# Designing a nanobody against an ISLre2 family transposase

The target is an ISLre2 family transposase from Paenibacillus, possibly a single domain of it.

Target sequence: MSHFTTIMPTMKELEQWIFRKMQEEFASAMKKVLEMLDQQILEQRDRERYRVKEEREASVNTVFGNIRFKRRLYHDRQSGKYVYLLDRMLQFEGRGKVSPYLEETAIVFASQGPSYRDSAKRLEQL

Starting nanobody, numbered sequentially along the chain: EVQLVESGGGVVQPGGSLRLSCVASRITSSLAAMAWYRQTPGNQRDWLATILFFDFTAYADSVKGRFTVSRDNAKNTVYLQMNSLRPEDTALYYCRDLLNDYWGQGTLVTVSS

The predicted pose of the binder on its target:
């Protein structure tokens, strides 16, 4: 750690700080969008078919970082099963803790076997 | 019980256009999250286009730039505008309610000279 980094960041430190701040802002926005979509689902669903059971938190790692958001579990009266309508609509049902976009992006960069600079350049294009 | 009804299919020459419509049988059924699919004999249904809350749209690469999905809430209808049609677009076209997981019966599109 350089003495100058306590007052004046290096270029690398500035890039890292800005990237983290932008990532945090996008993750916050993503959480808001997911919870807004869940609210629209509550209002727009077939109420005769889907009965609200409870609200549960999900935790998922995305290209914007880890996102924690609440969405509702429903009882599907037609099938007798329980379903997260948000997860099903977004094709995320049963995916665990990594979003499809993050998973695909990491596999593509790793599969191309590039230097760390090539990988950083491709990630910046996202 | 909710039923989705597609219409607007028919026979058209290559390079032509068609507009498909999808109407819900009950007013209480929301068209807030809808998608279009197509199916050829012996194959699974292929996703084409989606329209969600807030008019967010997405398209499959095979139709991007040629097909446009839209919604008219006043008419309780979702449309698929298909331009620059090709023979490989010949298929049975379905709409789907992504929110509630309902399917229509399909409308046939045939593209041939």
């Amino acid at each position: 750690m350089s003495h100058f980094t306590t007052i004046m960041p290096t270029m690398k430190e500035l890039e890292q700080w800005i990237f983290r701040k932008m990532q945090e802002e996008f993750a916050s926005a993503m959480k808001k969008v997911l919870e807004m979509l869940d609210q629209q689902i509550l209002e727009q669903r077939d109420r005769e078919r889907y009965r609200v059971k409870e609200e549960r938190e999900a935790s998922v790692n995305t290209v914007f970082g880890n996102i924690r958001f609440k969405r509702r579990l429903y009882h599907d009266r037609q099938s007798g099963k329980y379903v997260y309508l948000l997860d099903r609509m977004l094709q995320f049902e049963g995916r665990g803790k990594v979003s499809p976009y993050l998973e695909e992006t990491a596999i593509v960069f790793a599969s191309q076997g590039p230097s760390y600079r090539d990988s950083a350049k491709r990630l910046e294009q996202l | 019980e909710v039923q989705l009804v597609e219409s607007g299919g028919g026979v058209v020459q290559p390079g032509g256009s068609l507009r498909l419509s999808c109407v819900a049988s009950r007013i209480t059924s929301s068209l807030a999250a809808m998608a279009w699919y197509r199916q050829t004999p012996g194959n699974q249904r292929d996703w084409l286009a989606t329209i969600l809350f807030f008019d967010f749209t997405a398209y499959a690469d095979s139709v991007k730039g040629r097909f446009t999905v839209s919604r008219d809430n006043a008419k309780n209808t979702v449309y698929l505008q298909m331009n620059s049609l090709r023979p490989e677009d010949t298929a049975l076209y379905y709409c789907r309610d992504l929110l509630n997981d309902y399917w229509g019966q399909g409308t046939l599109v045939t593209v041939s000279s």

Plausible as they may seem, all structures and binding effects described here are computed, not measured.

## Step 1: N100D

The binder's N100, in CDR3, lies against the target's R45, D46 and Y50. It hydrogen bonds to the backbone of D46, and its own backbone bonds to R49 and Y50. The replacement is predicted to destabilize the complex severely, leaving no reliable binding pose. Aspartate has asparagine's shape, but it probably suffers from lacking the amide hydrogen bond donor and bringing a negative charge near the target's D46.

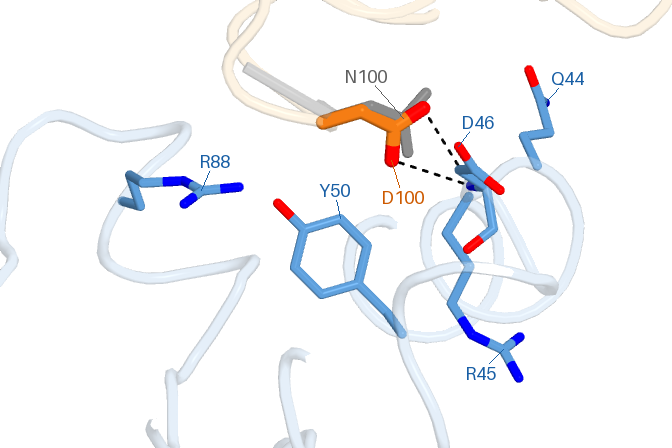
N100D near the target's R45, D46 and Y50, with the old side chain gray, the new one orange and target residues blue. Throughout, dashed lines are the polar contacts of just the one model drawn; the discussion ignores those that don't recur across predictions.

## Step 2: F54Y

In CDR2, F54 rests on the target's M36, L37 and Q40. Adding a hydroxyl is expected to make little difference, so the parent stays. Y54 retains only M36, and the binder's F53 loses the target's Q44, apparently at little cost.

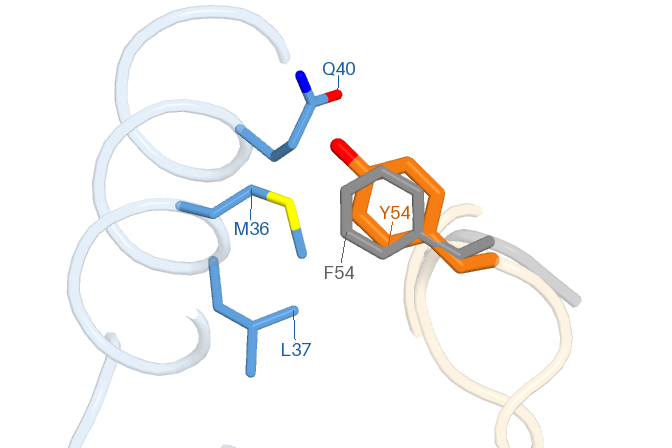
F54Y beside the target's M36, L37 and Q40.

## Step 3: L99I

The CDR3 residue L99 touches the target's I41, Q44 and R45, and its backbone hydrogen bonds to R88. Isoleucine is predicted to stabilize the complex, and this variant becomes the parent. I99 keeps I41, R45 and the backbone bond while easing away from Q44. The contacts do not explain the gain, though a β-branched side chain may steady the loop while remaining hydrophobic enough for the target's I41.

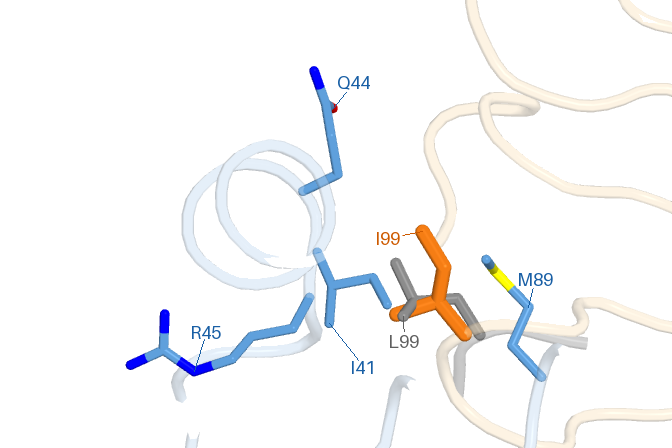
L99I among the target's I41, Q44, R45 and M89.

## Step 4: F53R/L98V/N100D

The binder's F53 covers the target's L37, Q40, I41, Q44 and M89. L98 also meets M89, and N100 holds the loop around the target's D46. Together the replacements are expected to hurt badly, and the model cannot place the binder with confidence. N100D is damaging enough alone to account for this, so the other two cannot be judged.

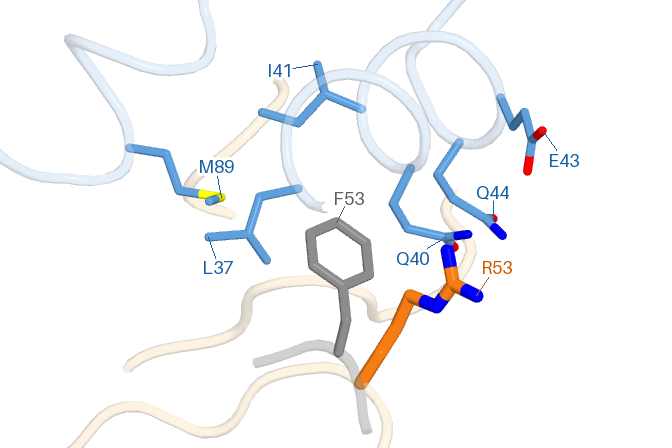
F53R overlaid on the parent's pose, near the target's L37, Q40, I41, Q44 and M89.

## Step 5: D101F

D101, in CDR3, sits against the target's R88. Phenylalanine here is predicted to destabilize the complex and is not kept. F101 still touches R88, but the binder shifts on the target. A small acidic residue likely suits this positively charged neighbor better than a bulky ring does.

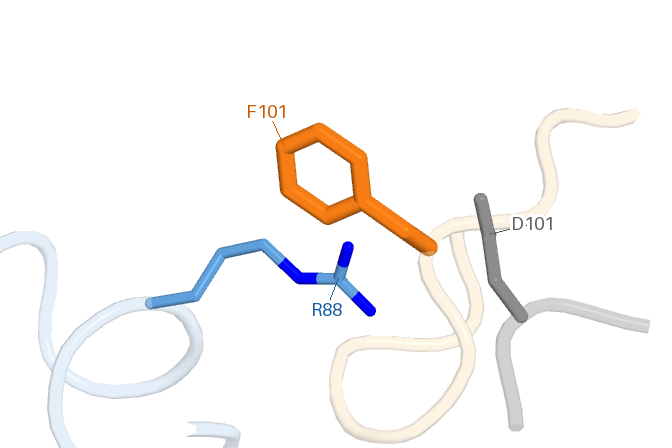
D101F next to the target's R88.

## Step 6: F54Y

In the parent carrying I99, F54 contacts the target's M36 and Q40. The predicted stability is about the same with tyrosine, and the parent is retained. Y54 keeps both contacts and adds a hydrogen bond to Q40. That bond may merely replace one to water, which would yield little net gain.

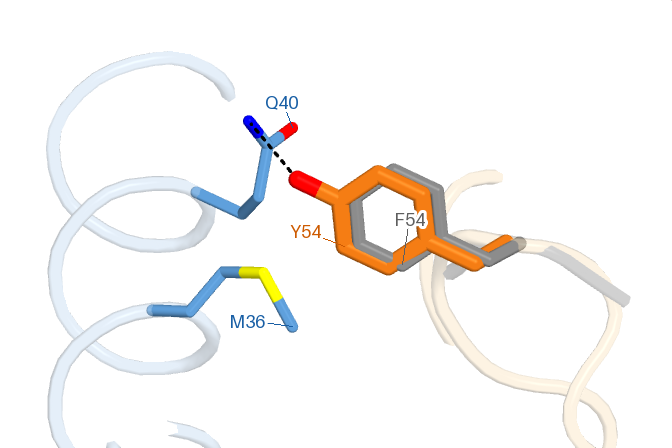
F54Y with the target's M36 and Q40.

## Step 7: L98M

The binder's L98 leans on the target's M89 from CDR3. Methionine is expected neither to help nor to hurt, and is not adopted. M98 meets the same residue, suggesting that either hydrophobic side chain serves here.

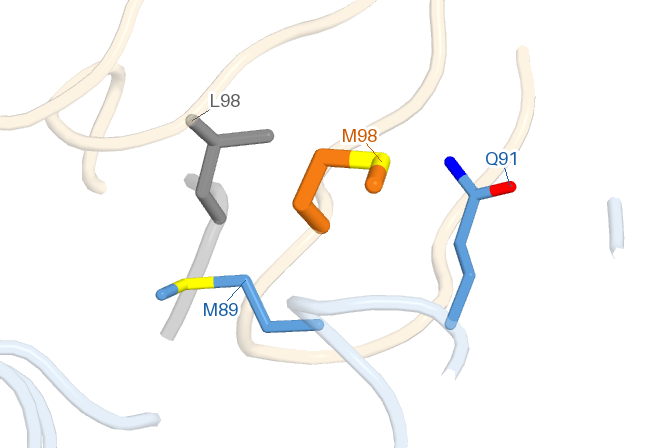
L98M near the target's M89 and Q91.

## Step 8: F53P

The ring of F53, in CDR2, spans the target's L37, Q40, I41, Q44 and M89. Proline is predicted to stabilize the complex, and joins I99 in the new parent. P53 reaches only L37 and Q40, but its neighbors gain ground: the binder's L52 now meets the target's M89, F54 meets L37, and F56 meets V33. A compact, rigid residue may shape CDR2 so that more of the loop settles onto this largely hydrophobic helical surface.

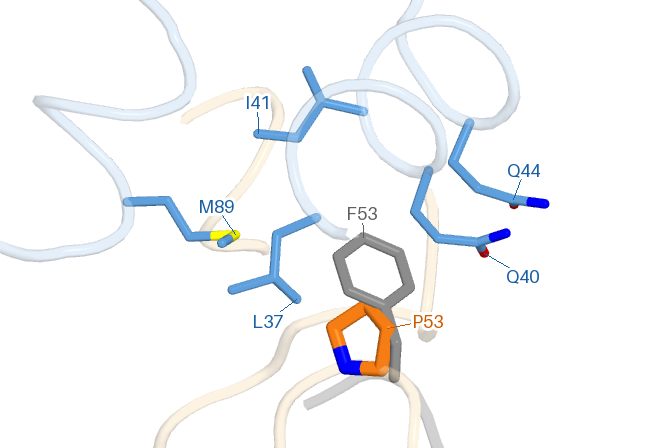
F53P against the target's L37, Q40, I41, Q44 and M89.

## Step 9: T50S

T50, in CDR2, has no lasting contact with the target. Trimming it to serine leaves the predicted stability essentially unchanged, and the parent stays. S50 also stays clear of the target, so the missing methyl group probably matters little.

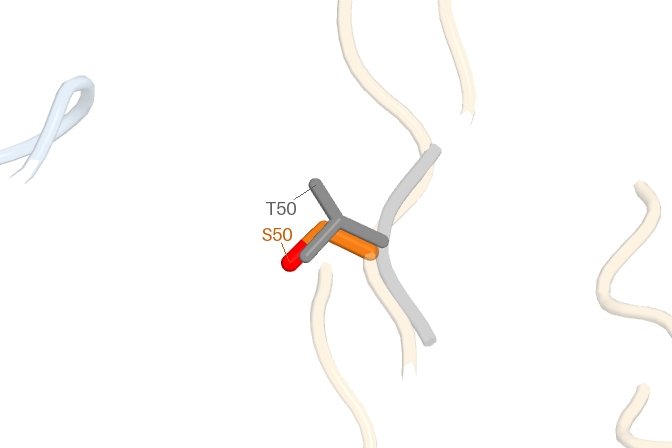
T50S, with no target residue close enough to be drawn.

## Step 10: A32I/A33G/P53Q

In CDR1, A32 touches the target's Q44 and A33 touches M89, while P53 in CDR2 rests on L37 and Q40. This combination is expected to hurt greatly and is dropped.

I32 adds a contact with the target's Q40, Q53 hydrogen bonds to that same residue, and I99 reaches M89. However, G33 only grazes M89, the binder's S30 loses its hydrogen bond to Q44, T28 leaves D46, and F54 leaves Q40. Extra bulk and lost rigidity may unsettle both loops, though no single replacement can be blamed.

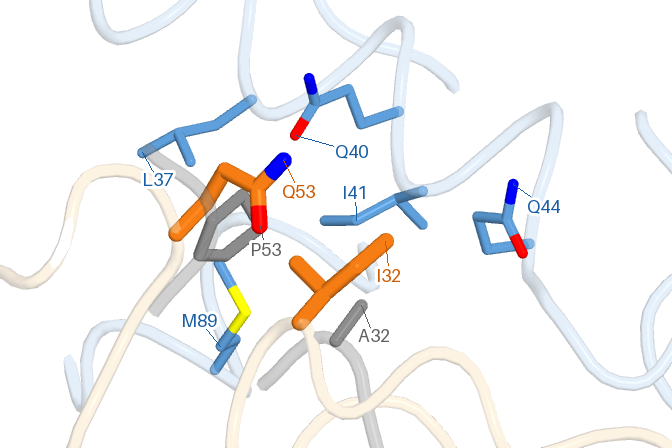
P53Q and A32I near the target's L37, Q40, I41, Q44 and M89.

## Step 11: P53F/F56L/N100T

The binder's P53 and F56 lie along a target helix, P53 at L37 and Q40 and F56 at V33. N100 grips the loop around the target's D46. A large destabilization of the complex is predicted, with no dependable pose. Reversing the favorable proline replacement probably contributes, and threonine may be too short to reproduce asparagine's hydrogen bond, but the effects cannot be separated.

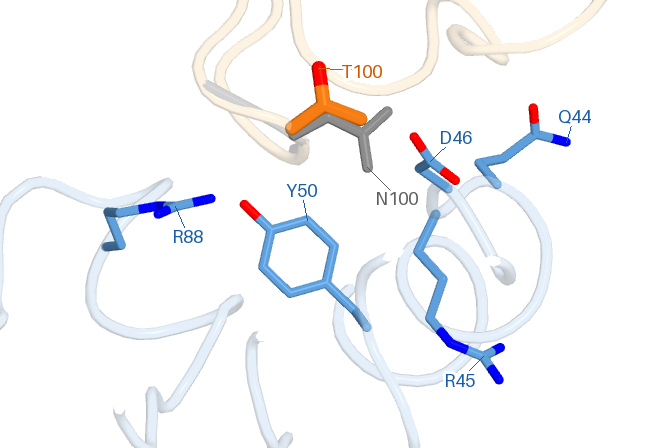
N100T superimposed on the parent's pose, near the target's R45, D46 and Y50.

## Step 12: D101Y

The binder's D101 still lies against the target's R88. Tyrosine is predicted to destabilize the complex strongly, and no convincing arrangement emerges. As with phenylalanine, the likely trouble is losing the negative charge while fitting a large ring beside that arginine. Why tyrosine fares worse is unclear.

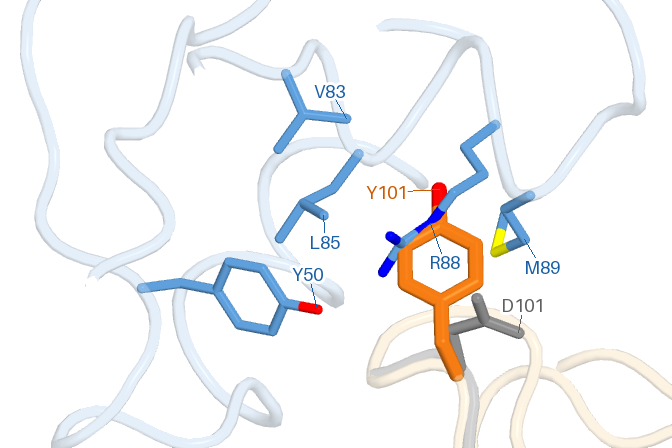
D101Y laid onto the parent's pose, near the target's Y50, L85, R88 and M89.

## Step 13: T28H/S30D/N100D

In CDR1, T28 touches the target's D46, and S30 contacts and hydrogen bonds to Q44. N100 binds the backbone of D46 from CDR3. The three replacements are expected to hurt severely, and the binder's position becomes uncertain. N100D could again explain the loss, so little can be learned about the CDR1 changes beyond their failure to offset it.

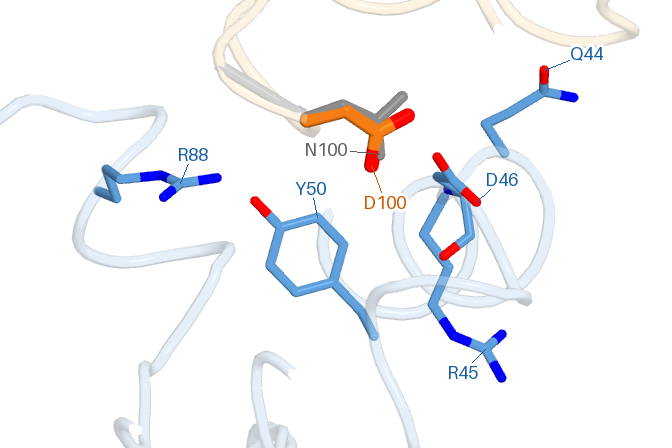
N100D overlaid on the parent's pose, beside the target's Q44, R45, D46 and Y50.

## Step 14: P53L/F56Y/N100I

The parent's P53 meets the target's L37 and Q40, F56 meets V33, and N100 nestles against R45, D46 and Y50. The predicted complex is greatly destabilized, with no trustworthy pose. Isoleucine's side chain cannot hydrogen bond as asparagine's does, and leucine lacks proline's rigidity. Both are plausible causes, and a contribution from Y56 cannot be excluded.

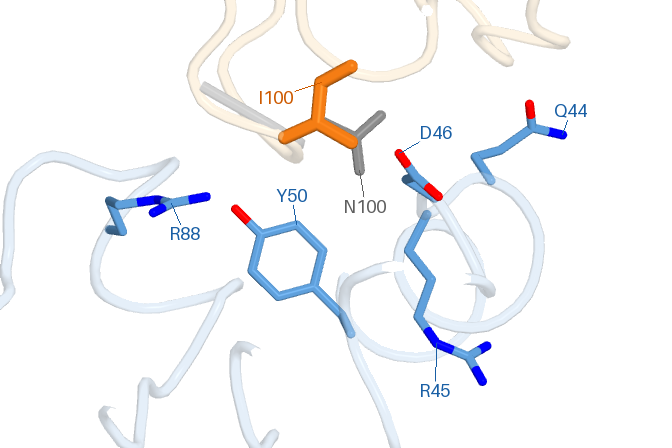
N100I placed on the parent's pose, among the target's R45, D46 and Y50.

## Step 15: F54Y

With proline beside it, the binder's F54 contacts the target's M36, L37 and Q40. Tyrosine is expected to have no appreciable effect, and the parent is unchanged. Y54 preserves all these contacts, which suggests that the shared aromatic ring does the work.

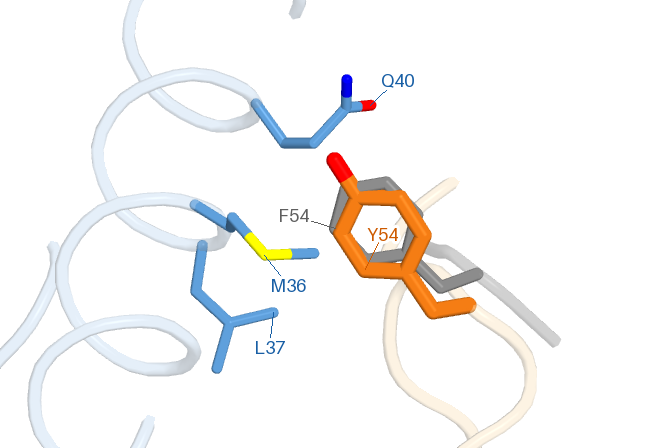
F54Y alongside the target's M36, L37 and Q40.

## Step 16: Y102E

At the end of CDR3, Y102 hydrogen bonds to the target's D46 and lies against R49. Glutamate is predicted to destabilize the complex sharply and is rejected. E102 loses both interactions and sits close to the negatively charged D46, which probably repels it. The binder's T28 also loses D46, and I99 loses an intermittent contact with Q44. A new salt bridge from the binder's D101 to the target's R88 does not compensate.

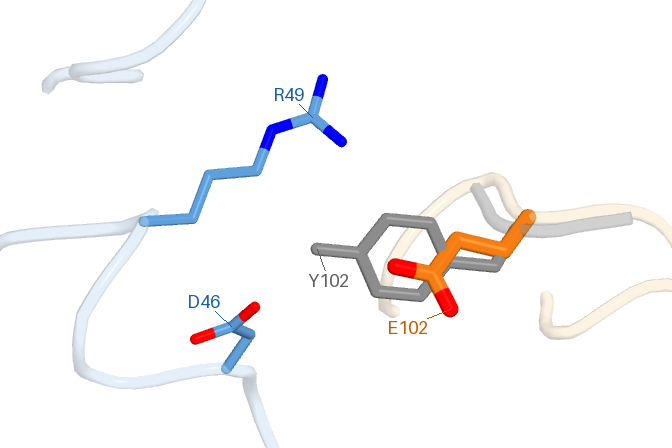
Y102E near the target's D46 and R49.

## Step 17: M34V/F54Y/L98M

M34, in CDR1, makes no consistent contact with the target. F54 rests on the target's M36, L37 and Q40, while L98 now only brushes M89. Together these replacements are expected to help, and all three enter the parent.

V34 stays away from the target, Y54 keeps the same partners, and M98 lightly touches M89 and Q91, so the contacts offer little explanation. F54Y and L98M were each neutral alone. Valine might alter the packing beneath the binder's loops, but M34V is never tested separately, and the gain belongs to the combination.

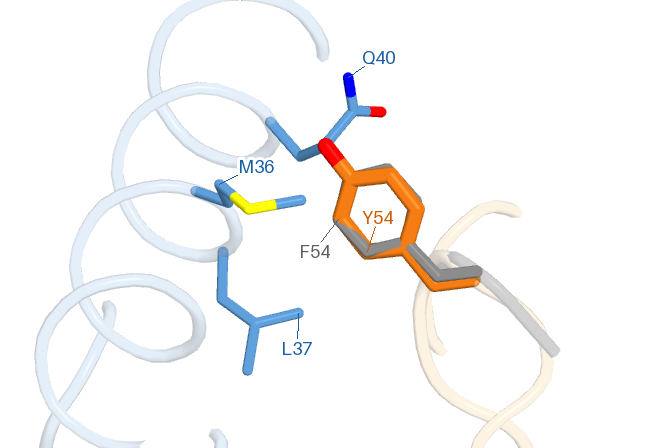
F54Y with the target's M36, L37 and Q40.

## Step 18: P53S/I99F/N100K

The binder's P53 touches the target's L37 and Q40. I99 contacts I41 and R45 and bonds through its backbone to R88, while N100 holds the loop around D46. This set is predicted to destabilize the complex severely, giving no credible pose, and the parent stands. Serine may loosen CDR2, phenylalanine may crowd the target's I41, and lysine is probably too long to bond as asparagine does. Their separate shares are unknown.

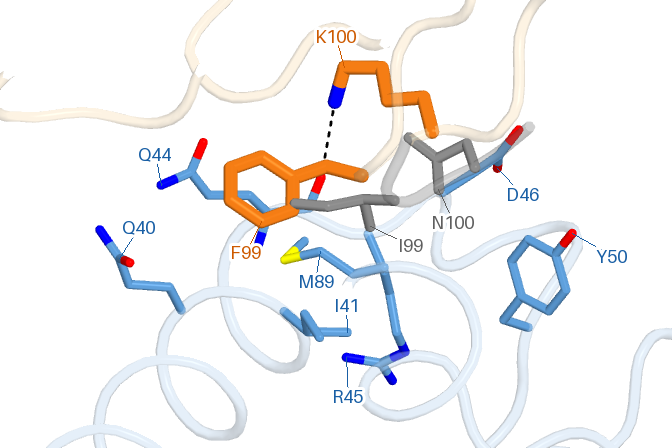
I99F and N100K overlaid on the parent's pose, near the target's I41, R45, D46 and Y50.

## The resulting design

The best design comes from step 17 and carries M34V/F53P/F54Y/L98M/L99I. Its complex is modelled with confidence and is predicted to be far more stable than the starting one.

Final sequence: EVQLVESGGGVVQPGGSLRLSCVASRITSSLAAVAWYRQTPGNQRDWLATILPYDFTAYADSVKGRFTVSRDNAKNTVYLQMNSLRPEDTALYYCRDMINDYWGQGTLVTVSS

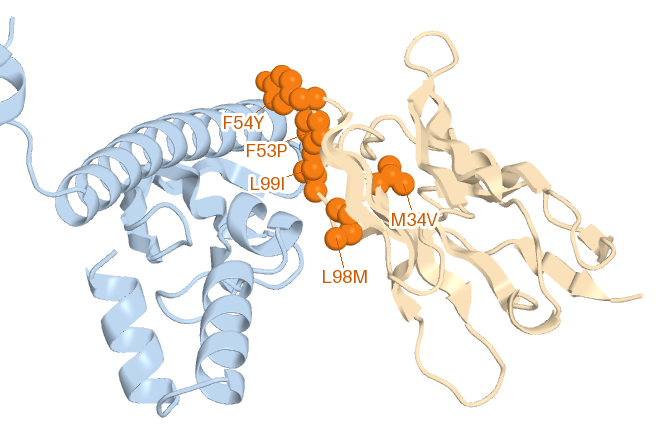
The whole final complex, with the target pale blue, the binder pale orange and the side chains that differ from the start as orange spheres.

## What the predictions favor against this target

At the target's charged loop and neighboring Y50, the predictions favor a precise polar fit from CDR3. Keep the binder's N100 for its hydrogen bonds: every variant that replaces it loses a reliable pose, although only aspartate is tested alone. Keep Y102 to bond with the target's D46 and lie against R49, and keep the small, acidic D101 beside R88.

On the target's helices, the predictions favor well-fitted hydrophobic side chains. Isoleucine suits binder position 99, against the target's I41 and R45. Proline suits position 53, against L37 and Q40, with the binder's L52 on M89 and F56 on V33. Position 54 accepts phenylalanine or tyrosine, and position 98 leucine or methionine. V34 is supported only in combination with Y54 and M98. In CDR1, the small T28, S30, A32 and A33 complete the interface at the target's D46, Q44 and M89, though none is tested individually.

The predictions argue against acidic residues at binder positions 100 and 102, near the target's D46, and against aromatic rings at 101. They also caution against chasing an extra hydrogen bond or salt bridge at the expense of the fit that the loops already have.